# Substitutions in a minibinder against a DUF2132 domain-containing protein

The target is a DUF2132 domain-containing protein from Pseudomonadota.

Target sequence: MSAPQPKNPTHGVTLEQMLNQLVGHYGWPELGRRIQIRCFNHDPSVKSSLAFLRRTPWARQQVEDLFVALKTRPQTPAGSGVDSRPRLFAKKSS

Starting binder sequence: NEEESLTRKEVIHDVLDFLNYMKIQGIEPGKASGEQRRRFNRLMRLVRRNMSKEKATKLYNAMMRALKGETTFDKVAKDFLKEQ

A model of the two together, with the target as the first chain:
């Protein structure tokens, strides 16, 4: 028995919280490449970006979509996932 | 109404971001949804309230060229925000 439909991962999450988490994960340069809006690419700040996003429904949707993608498919941590690959190549010669 | 309090600079940024978004999505002007058309029309109404008729026409034409790839939205922004 699974939930009849998944809860929206944005439920109970403010736009500011979503933006802070996206910035923390991607950084402004990568965020600005993924969502090409001027406030992410020219003197970016959370405050100025929130002002734009609050009045701009299509941009909010892109932020929400990227936030959902982050929450449902976390980035592979470099430290935890890399052990088996380098070890496989390095140890095979011995 | 938050849109009615936007400055001229904010209106220009908003309309350029909207059209750049439509270009990135591959949405041709004739294939925009009703909601997208209403959004664009509302932004253009704000443009016409925030500059002369002549400047608004020049901005519109520059934006159409940018949609076709004949110029860039960055160049349009520089040209129309520089007059500030």
């Amino acid at each position: 028995m699974s939930a009849p439909q998944p809860k929206n991962p944005t439920h109970g999450v403010t736009l500011e919280q979503m933006l802070n988490q996206l910035v923390g994960h991607y950084g402004w340069p990568e965020l600005g490449r993924r969502i090409q809006i001027r406030c992410f690419n020219h003197d970016p700040s959370v405050k100025s970006s929130l002002a734009f996003l609050r009045r701009t429904p299509w941009a909010r949707q892109q932020v929400e979509d990227l936030f959902v993608a982050l929450k449902t498919r976390p980035q592979t941590p470099a430290g935890s996932g890399v052990d088996s690959r380098p070890r496989l190549f390095a140890k095979k010669s011995s | 109404n938050e849109e009615e309090s936007l400055t001229r600079k904010e209106v220009i940024h908003d309309v350029l971001d909207f059209l750049n978004y439509m270009k990135i999505q591959g949405i041709e002007p004739g294939k925009a949804s009703g909601e997208q058309r209403r959004r664009f029309n509302r932004l253009m109404r704000l443009v016409r309230r925030n500059m002369s008729k002549e400047k608004a026409t020049k901005l519109y034409n520059a934006m159409m060229r940018a949609l076709k790839g004949e110029t860039t939205f960055d160049k349009v922004a520089k040209d129309f925000l520089k007059e500030q």

All structures and effects on binding described here are computational predictions, not measurements.

## Binder helix 1 and its neighbours

Round 1 checks S5N+I24K+K78E in silico, and it looks like an upgrade. On binder helix 1, Ile24 only rests against target Gln36, whereas Lys24 keeps that contact and adds a hydrogen bond. Binder positions 5 and 78 make no lasting target contact before or after. The polar partner for Gln36 is a plausible cause, although it is not tested alone. This variant becomes the parent sequence.

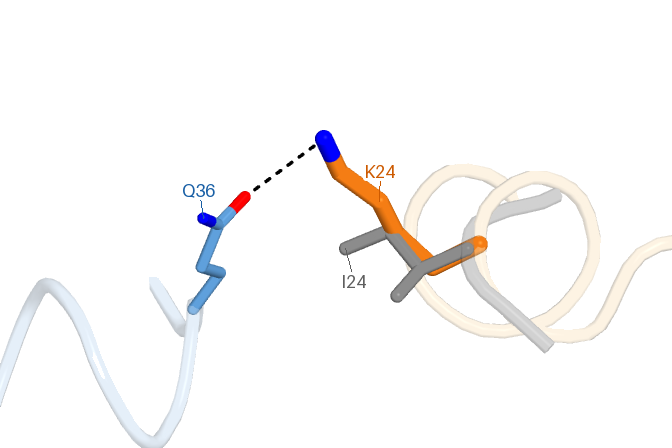
I24K beside target Gln36, with the old side chain in gray, the new one in orange and the target in blue. Throughout, dashed lines are the polar contacts of just the one model drawn; the text follows the consensus of the predictions, so the two can differ.

In round 2, the predicted binding strength of the D17M+R39D variant shrinks sharply. Binder Asp17 lies against target Ile37, Arg38, Phe52 and Trp58 and hydrogen-bonds to the Arg38 backbone. Binder Arg39, on helix 2, bonds to the backbone of target Arg55. Neither replacement is suited to the same bond, and the variant cannot be placed reliably on the target.

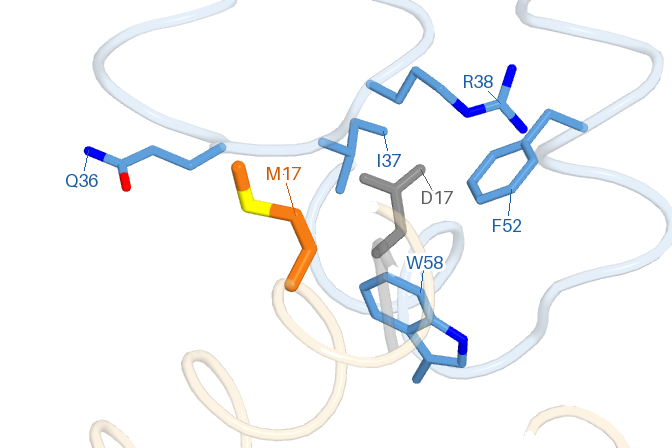
D17M among target Gln36, Ile37, Arg38, Phe52 and Trp58.

With L16I+F73M in round 3, the binder is expected to bind less tightly. Binder Leu16 on helix 1 and Phe73 on helix 4 both graze target Arg38, and neither replacement maintains a contact. Both positions stay hydrophobic, so side-chain shape may matter here.

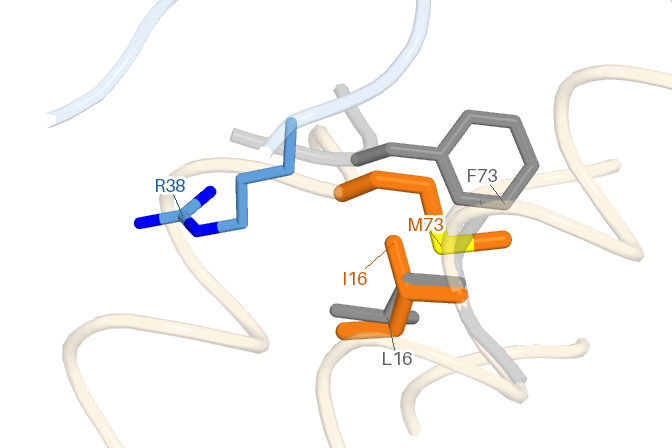
L16I and F73M near target Arg38.

Introduced in round 4, R8I+H13Y severely compromises the computed affinity. Binder Tyr13 touches and hydrogen-bonds to target Arg38 just as His13 does, and binder position 8 has no persistent target contact in either form. The contacts do not explain the loss.

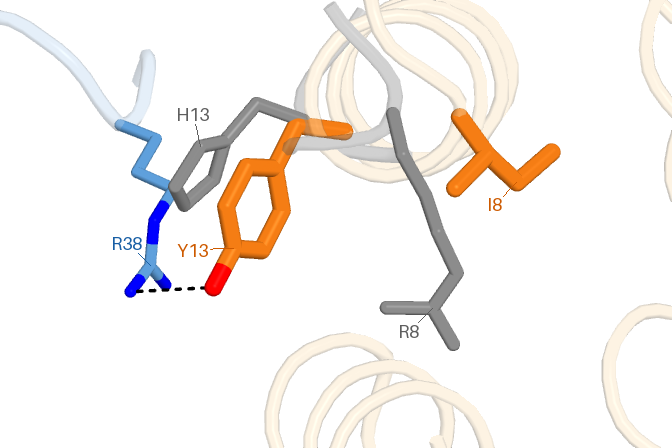
H13Y and R8I, shown with target Arg38.

## The surface facing target Phe52 and Trp58

Round 5 checks F18W+A77W in silico, and it looks like a major downgrade. In the parent sequence, Phe18 lies against target Trp58, and Ala77 on helix 4 brushes target Arg38. The variant has no dependable binding mode, perhaps because there is too little room for one or both indole rings.

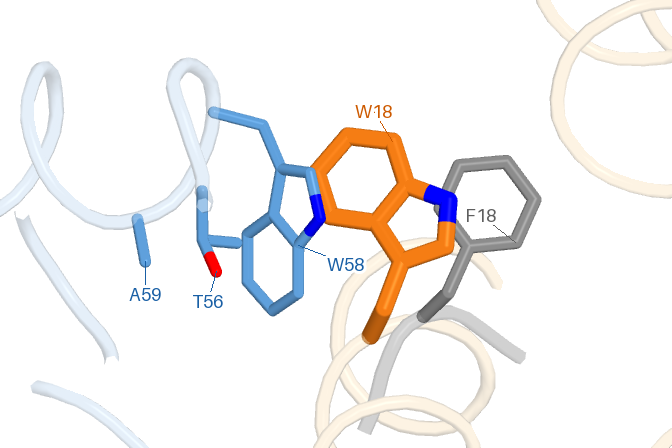
F18W overlaid on the parent pose, with target Thr56, Trp58 and Ala59.

For the L6H+D17V+Y21F variant of round 6, modelled binding weakens greatly. Binder Leu6, in the N-terminal loop, normally contacts target Arg55, while Tyr21 on binder helix 1 meets target Trp58 and Gln62. Valine cannot reproduce the hydrogen bond of the Asp17 side chain, and phenylalanine lacks the tyrosine hydroxyl. The predicted complex is too uncertain to show which change matters most.

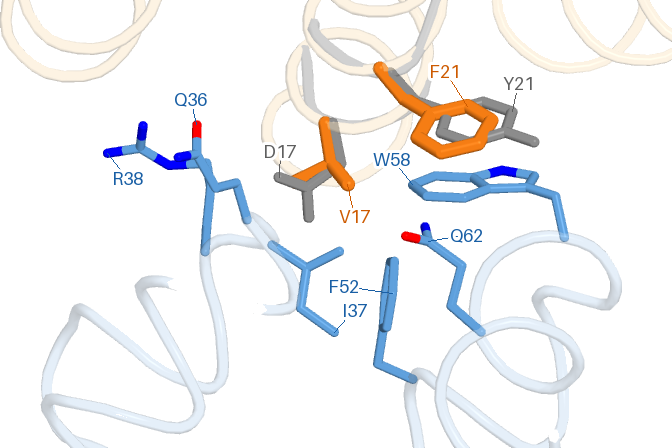
D17V and Y21F overlaid on the parent pose, with target residues including Ile37, Arg38, Phe52, Trp58 and Gln62.

With E10W+D17W+F73Y in round 7, the binder is expected to bind far less tightly. Binder Glu10 and Phe73 only skim target Arg55 and Arg38, respectively, whereas binder Asp17 is closely surrounded. A tryptophan there would probably crowd the site and forfeit the backbone bond, but no reliable complex emerges to confirm this.

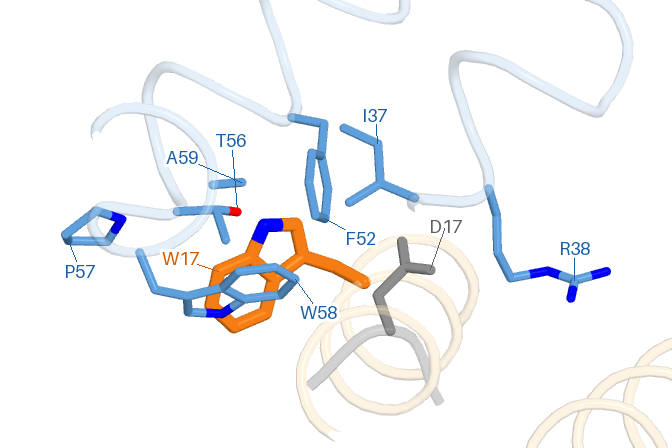
D17W overlaid on the parent pose, with target residues including Ile37, Arg38, Phe52 and Trp58.

## The flanks of the interface

Introduced in round 8, K24N+D74Q gives a reduced predicted affinity. Binder Asn24 still hydrogen-bonds to target Gln36 but loses the packing of the longer lysine. On binder helix 4, neutral Gln74 gives up the salt bridge that Asp74 forms with target Arg38. Either loss could contribute.

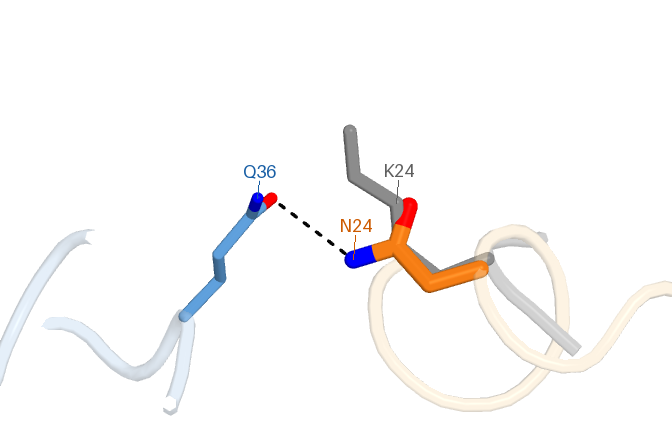
K24N beside target Gln36.

Round 9 checks E3Y+Y21V+R39N in silico, and it looks like a large step down. Binder Val21 keeps target Trp58 but no longer reaches Gln62, and binder Asn39 trades the bond to the target Arg55 backbone for contact with Trp58. The binder shifts, and its Asp74 salt bridge breaks. There are gains: binder Tyr3 settles against target Arg55, which Glu3 only grazes, and binder Asn20 and Gln25 bond to the target's Gln36 backbone and Gln62, respectively. These apparently do not compensate.

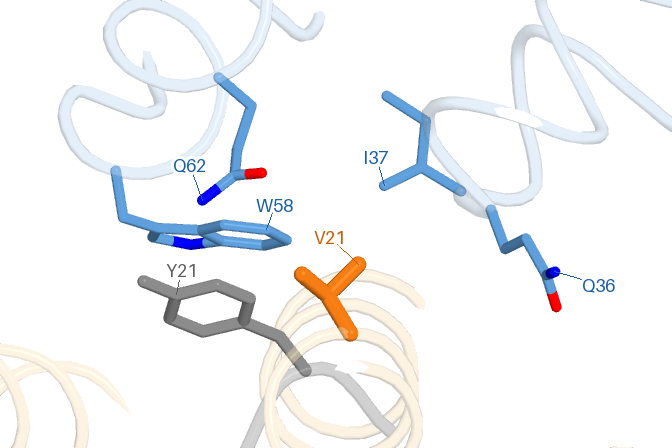
Y21V with target Gln36, Ile37, Trp58 and Gln62.

For the Y21K+R39L+A77L variant of round 10, computed binding strength falls steeply. The substitutions remove an aromatic ring next to target Trp58, remove the hydrogen-bond donor to the target Arg55 backbone, and add bulk near target Arg38. Any of these could explain why the binder finds no well-defined position.

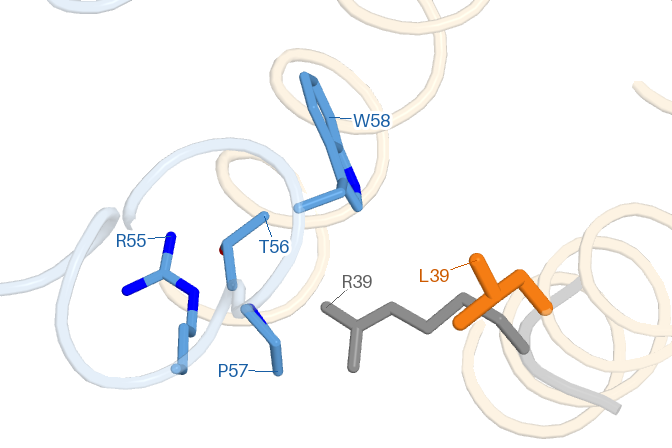
R39L overlaid on the parent pose, with target Arg55, Thr56, Pro57 and Trp58.

With R8E+V15S in round 11, the binder is expected to bind much more weakly. Neither helix 1 position engages the target consistently before or after, so the contacts offer no explanation. The charge reversal or the loss of a hydrophobic side chain might disturb the binder's own fold.

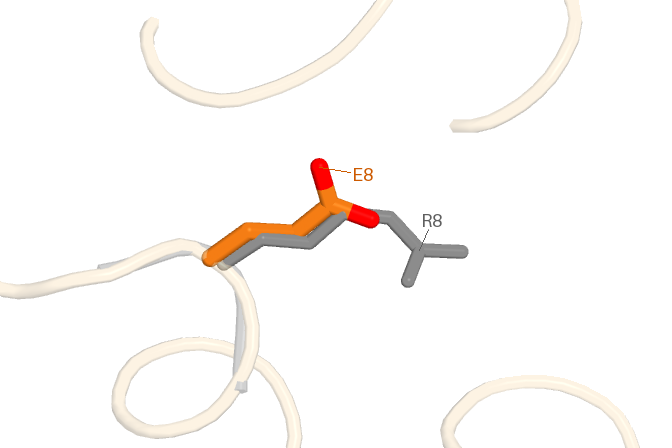
R8E, with no target residue near enough to be drawn.

## Around target Arg38 and Arg55

Introduced in round 12, H13E+D14Q+L16E greatly lowers the modelled affinity. Binder Asp14 normally lies against target Phe52 and forms a salt bridge with target Arg55, which neutral glutamine cannot do. The two glutamates replace binder residues bordering target Arg38. With no trustworthy placement for the variant, the three effects remain unresolved.

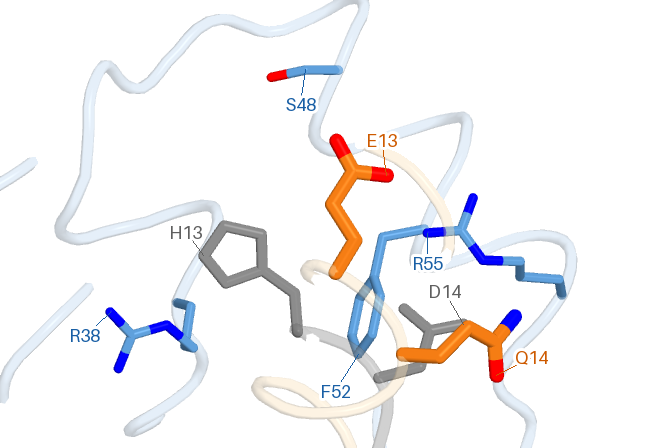
D14Q and H13E overlaid on the parent pose, with target Arg38, Ser48, Phe52 and Arg55.

Round 13 checks D14Q+K24R in silico, and it looks like a severe downgrade. The binding mode is again uncertain. Arginine preserves a long, positive side chain at the position facing target Gln36, so losing the charge of binder Asp14 is the likelier cause, although D14Q is never tested alone.

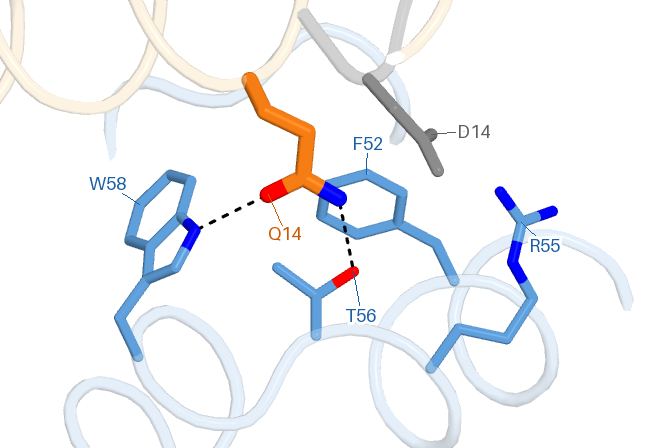
D14Q with target Phe52, Arg55, Thr56 and Trp58.

For the D17N+R39W variant of round 14, predicted binding strength drops a long way. Binder Asn17 keeps the bond to the target Arg38 backbone but loses touch with Ile37. Binder Trp39 leans on target Trp58 and no longer bonds to Arg55. Elsewhere, the hydrogen bond from binder His13 and the salt bridge from binder Asp74 to target Arg38 both disappear, suggesting that these contacts depend on one another.

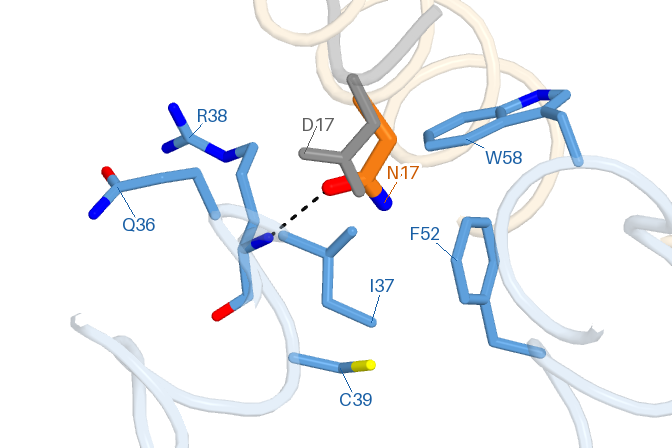
D17N with target Gln36, Ile37, Arg38, Cys39, Phe52 and Trp58.

With H13D+L19F in round 15, made on the parent sequence from round 1, the binder is expected to bind more tightly. Binder Asp13 stays against target Arg38 and replaces the histidine's hydrogen bond with a salt bridge, while binder Leu16 now packs against the same arginine. Binder position 19 has no lasting target contact as either residue. Better charge pairing is a reasonable inference, though Phe19 may help indirectly. Round 12 also places an acid at position 13, but a longer one, and alongside the loss of Asp14 and Leu16. Both substitutions enter the parent sequence.

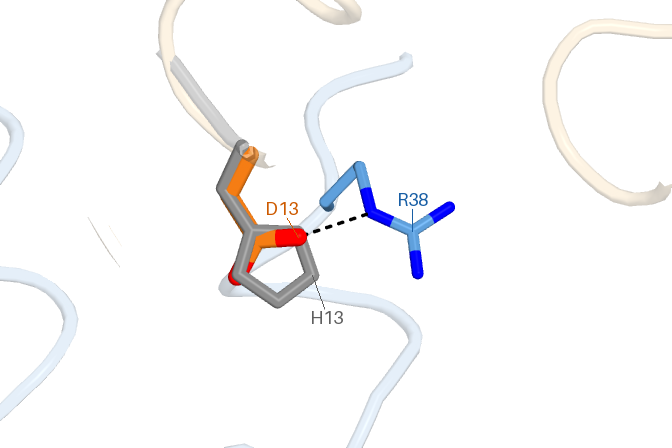
H13D beside target Arg38.

Introduced in round 16, D17N+F73Y gives a heavily compromised predicted affinity. Asparagine removes the charge of binder Asp17, and tyrosine adds a hydroxyl to a ring that grazes target Arg38. Although both changes are conservative, no convincing complex forms. Together with round 14, this suggests that an amide is a poor stand-in for the carboxylate.

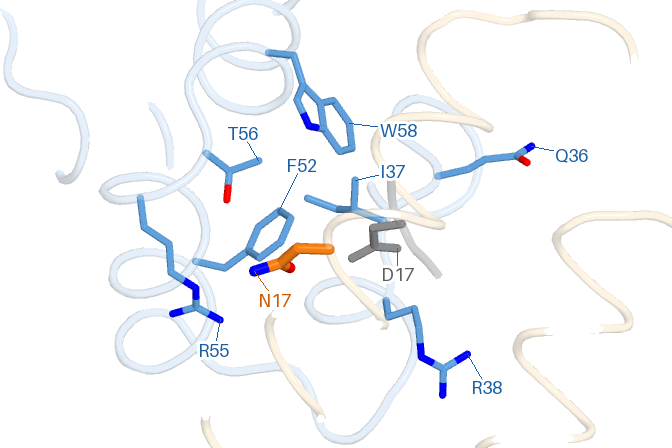
D17N overlaid on the parent pose, with target residues including Ile37, Arg38, Phe52 and Trp58.

Round 17 checks E10Y+D14W+K24P in silico, and it looks like a major setback. Two binder acids near target Arg55, including its salt-bridge partner Asp14, become bulky aromatics. Proline lacks the lysine's donor for target Gln36 and may distort binder helix 1. The variant's own contacts cannot be assigned reliably.

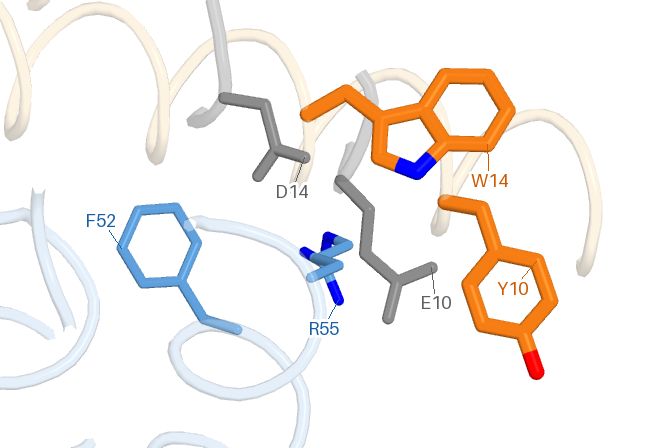
D14W and E10Y overlaid on the parent pose, with target Phe52 and Arg55.

For the E10D+K24Y+D74Q variant of round 18, computed binding strength shrinks drastically. In the current parent sequence, Asp74 both pairs with target Arg38 and hydrogen-bonds to target His42. As in round 8, it is replaced together with binder Lys24, the partner of target Gln36, and here the acid near target Arg55 is also shortened. The binder's placement is doubtful, and no single cause can be identified.

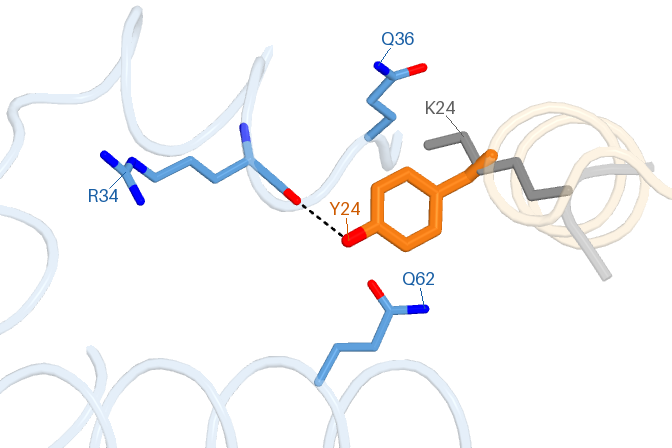
K24Y with target Arg34, Gln36 and Gln62.

## The assembled interface

The best design is the parent sequence from round 15, carrying S5N+H13D+L19F+I24K+K78E. It is predicted to bind far better than the starting design, with a confidently modelled interface.

Final binder sequence: NEEENLTRKEVIDDVLDFFNYMKKQGIEPGKASGEQRRRFNRLMRLVRRNMSKEKATKLYNAMMRALKGETTFDKVAEDFLKEQ

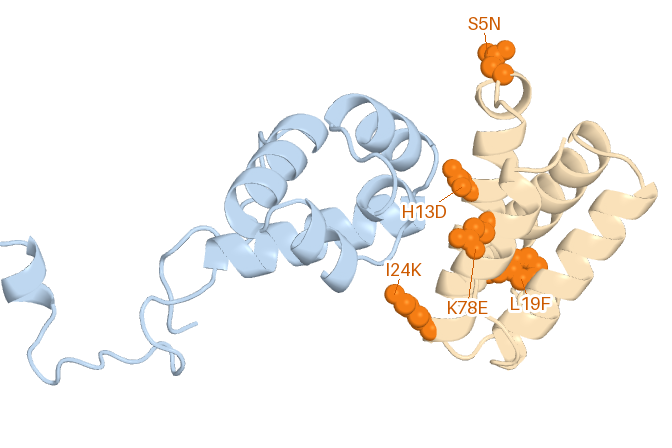
The whole final complex, with the target in pale blue, the binder in pale orange and side chains that differ from the start as orange spheres.

The predictions favor a binder that meets the target's Arg38 and Arg55 with short acidic side chains. Binder Asp13 and Asp74 pair with target Arg38, and binder Asp14 pairs with target Arg55. At the centre, binder Asp17 bonds to the Arg38 backbone while fitting against target Ile37, Phe52 and Trp58.

Around these acids, the favored design uses long hydrogen-bond donors: binder Lys24 for target Gln36 and binder Arg39 for the target Arg55 backbone. Packing comes from the binder's aromatic Tyr21 against target Trp58, its Leu16 against target Arg38, and its Glu2 and Leu6 against target Arg55.

Because every round combines substitutions, the preferences of single positions are inferred. The predictions disfavor variants that neutralize binder Asp14, Asp17 or Asp74, replace Tyr21 or Arg39, or add bulk at positions 18 and 77. They also argue against trading established polar bonds for new packing, or assuming that binder positions without target contacts, such as 8 and 15, are free to change.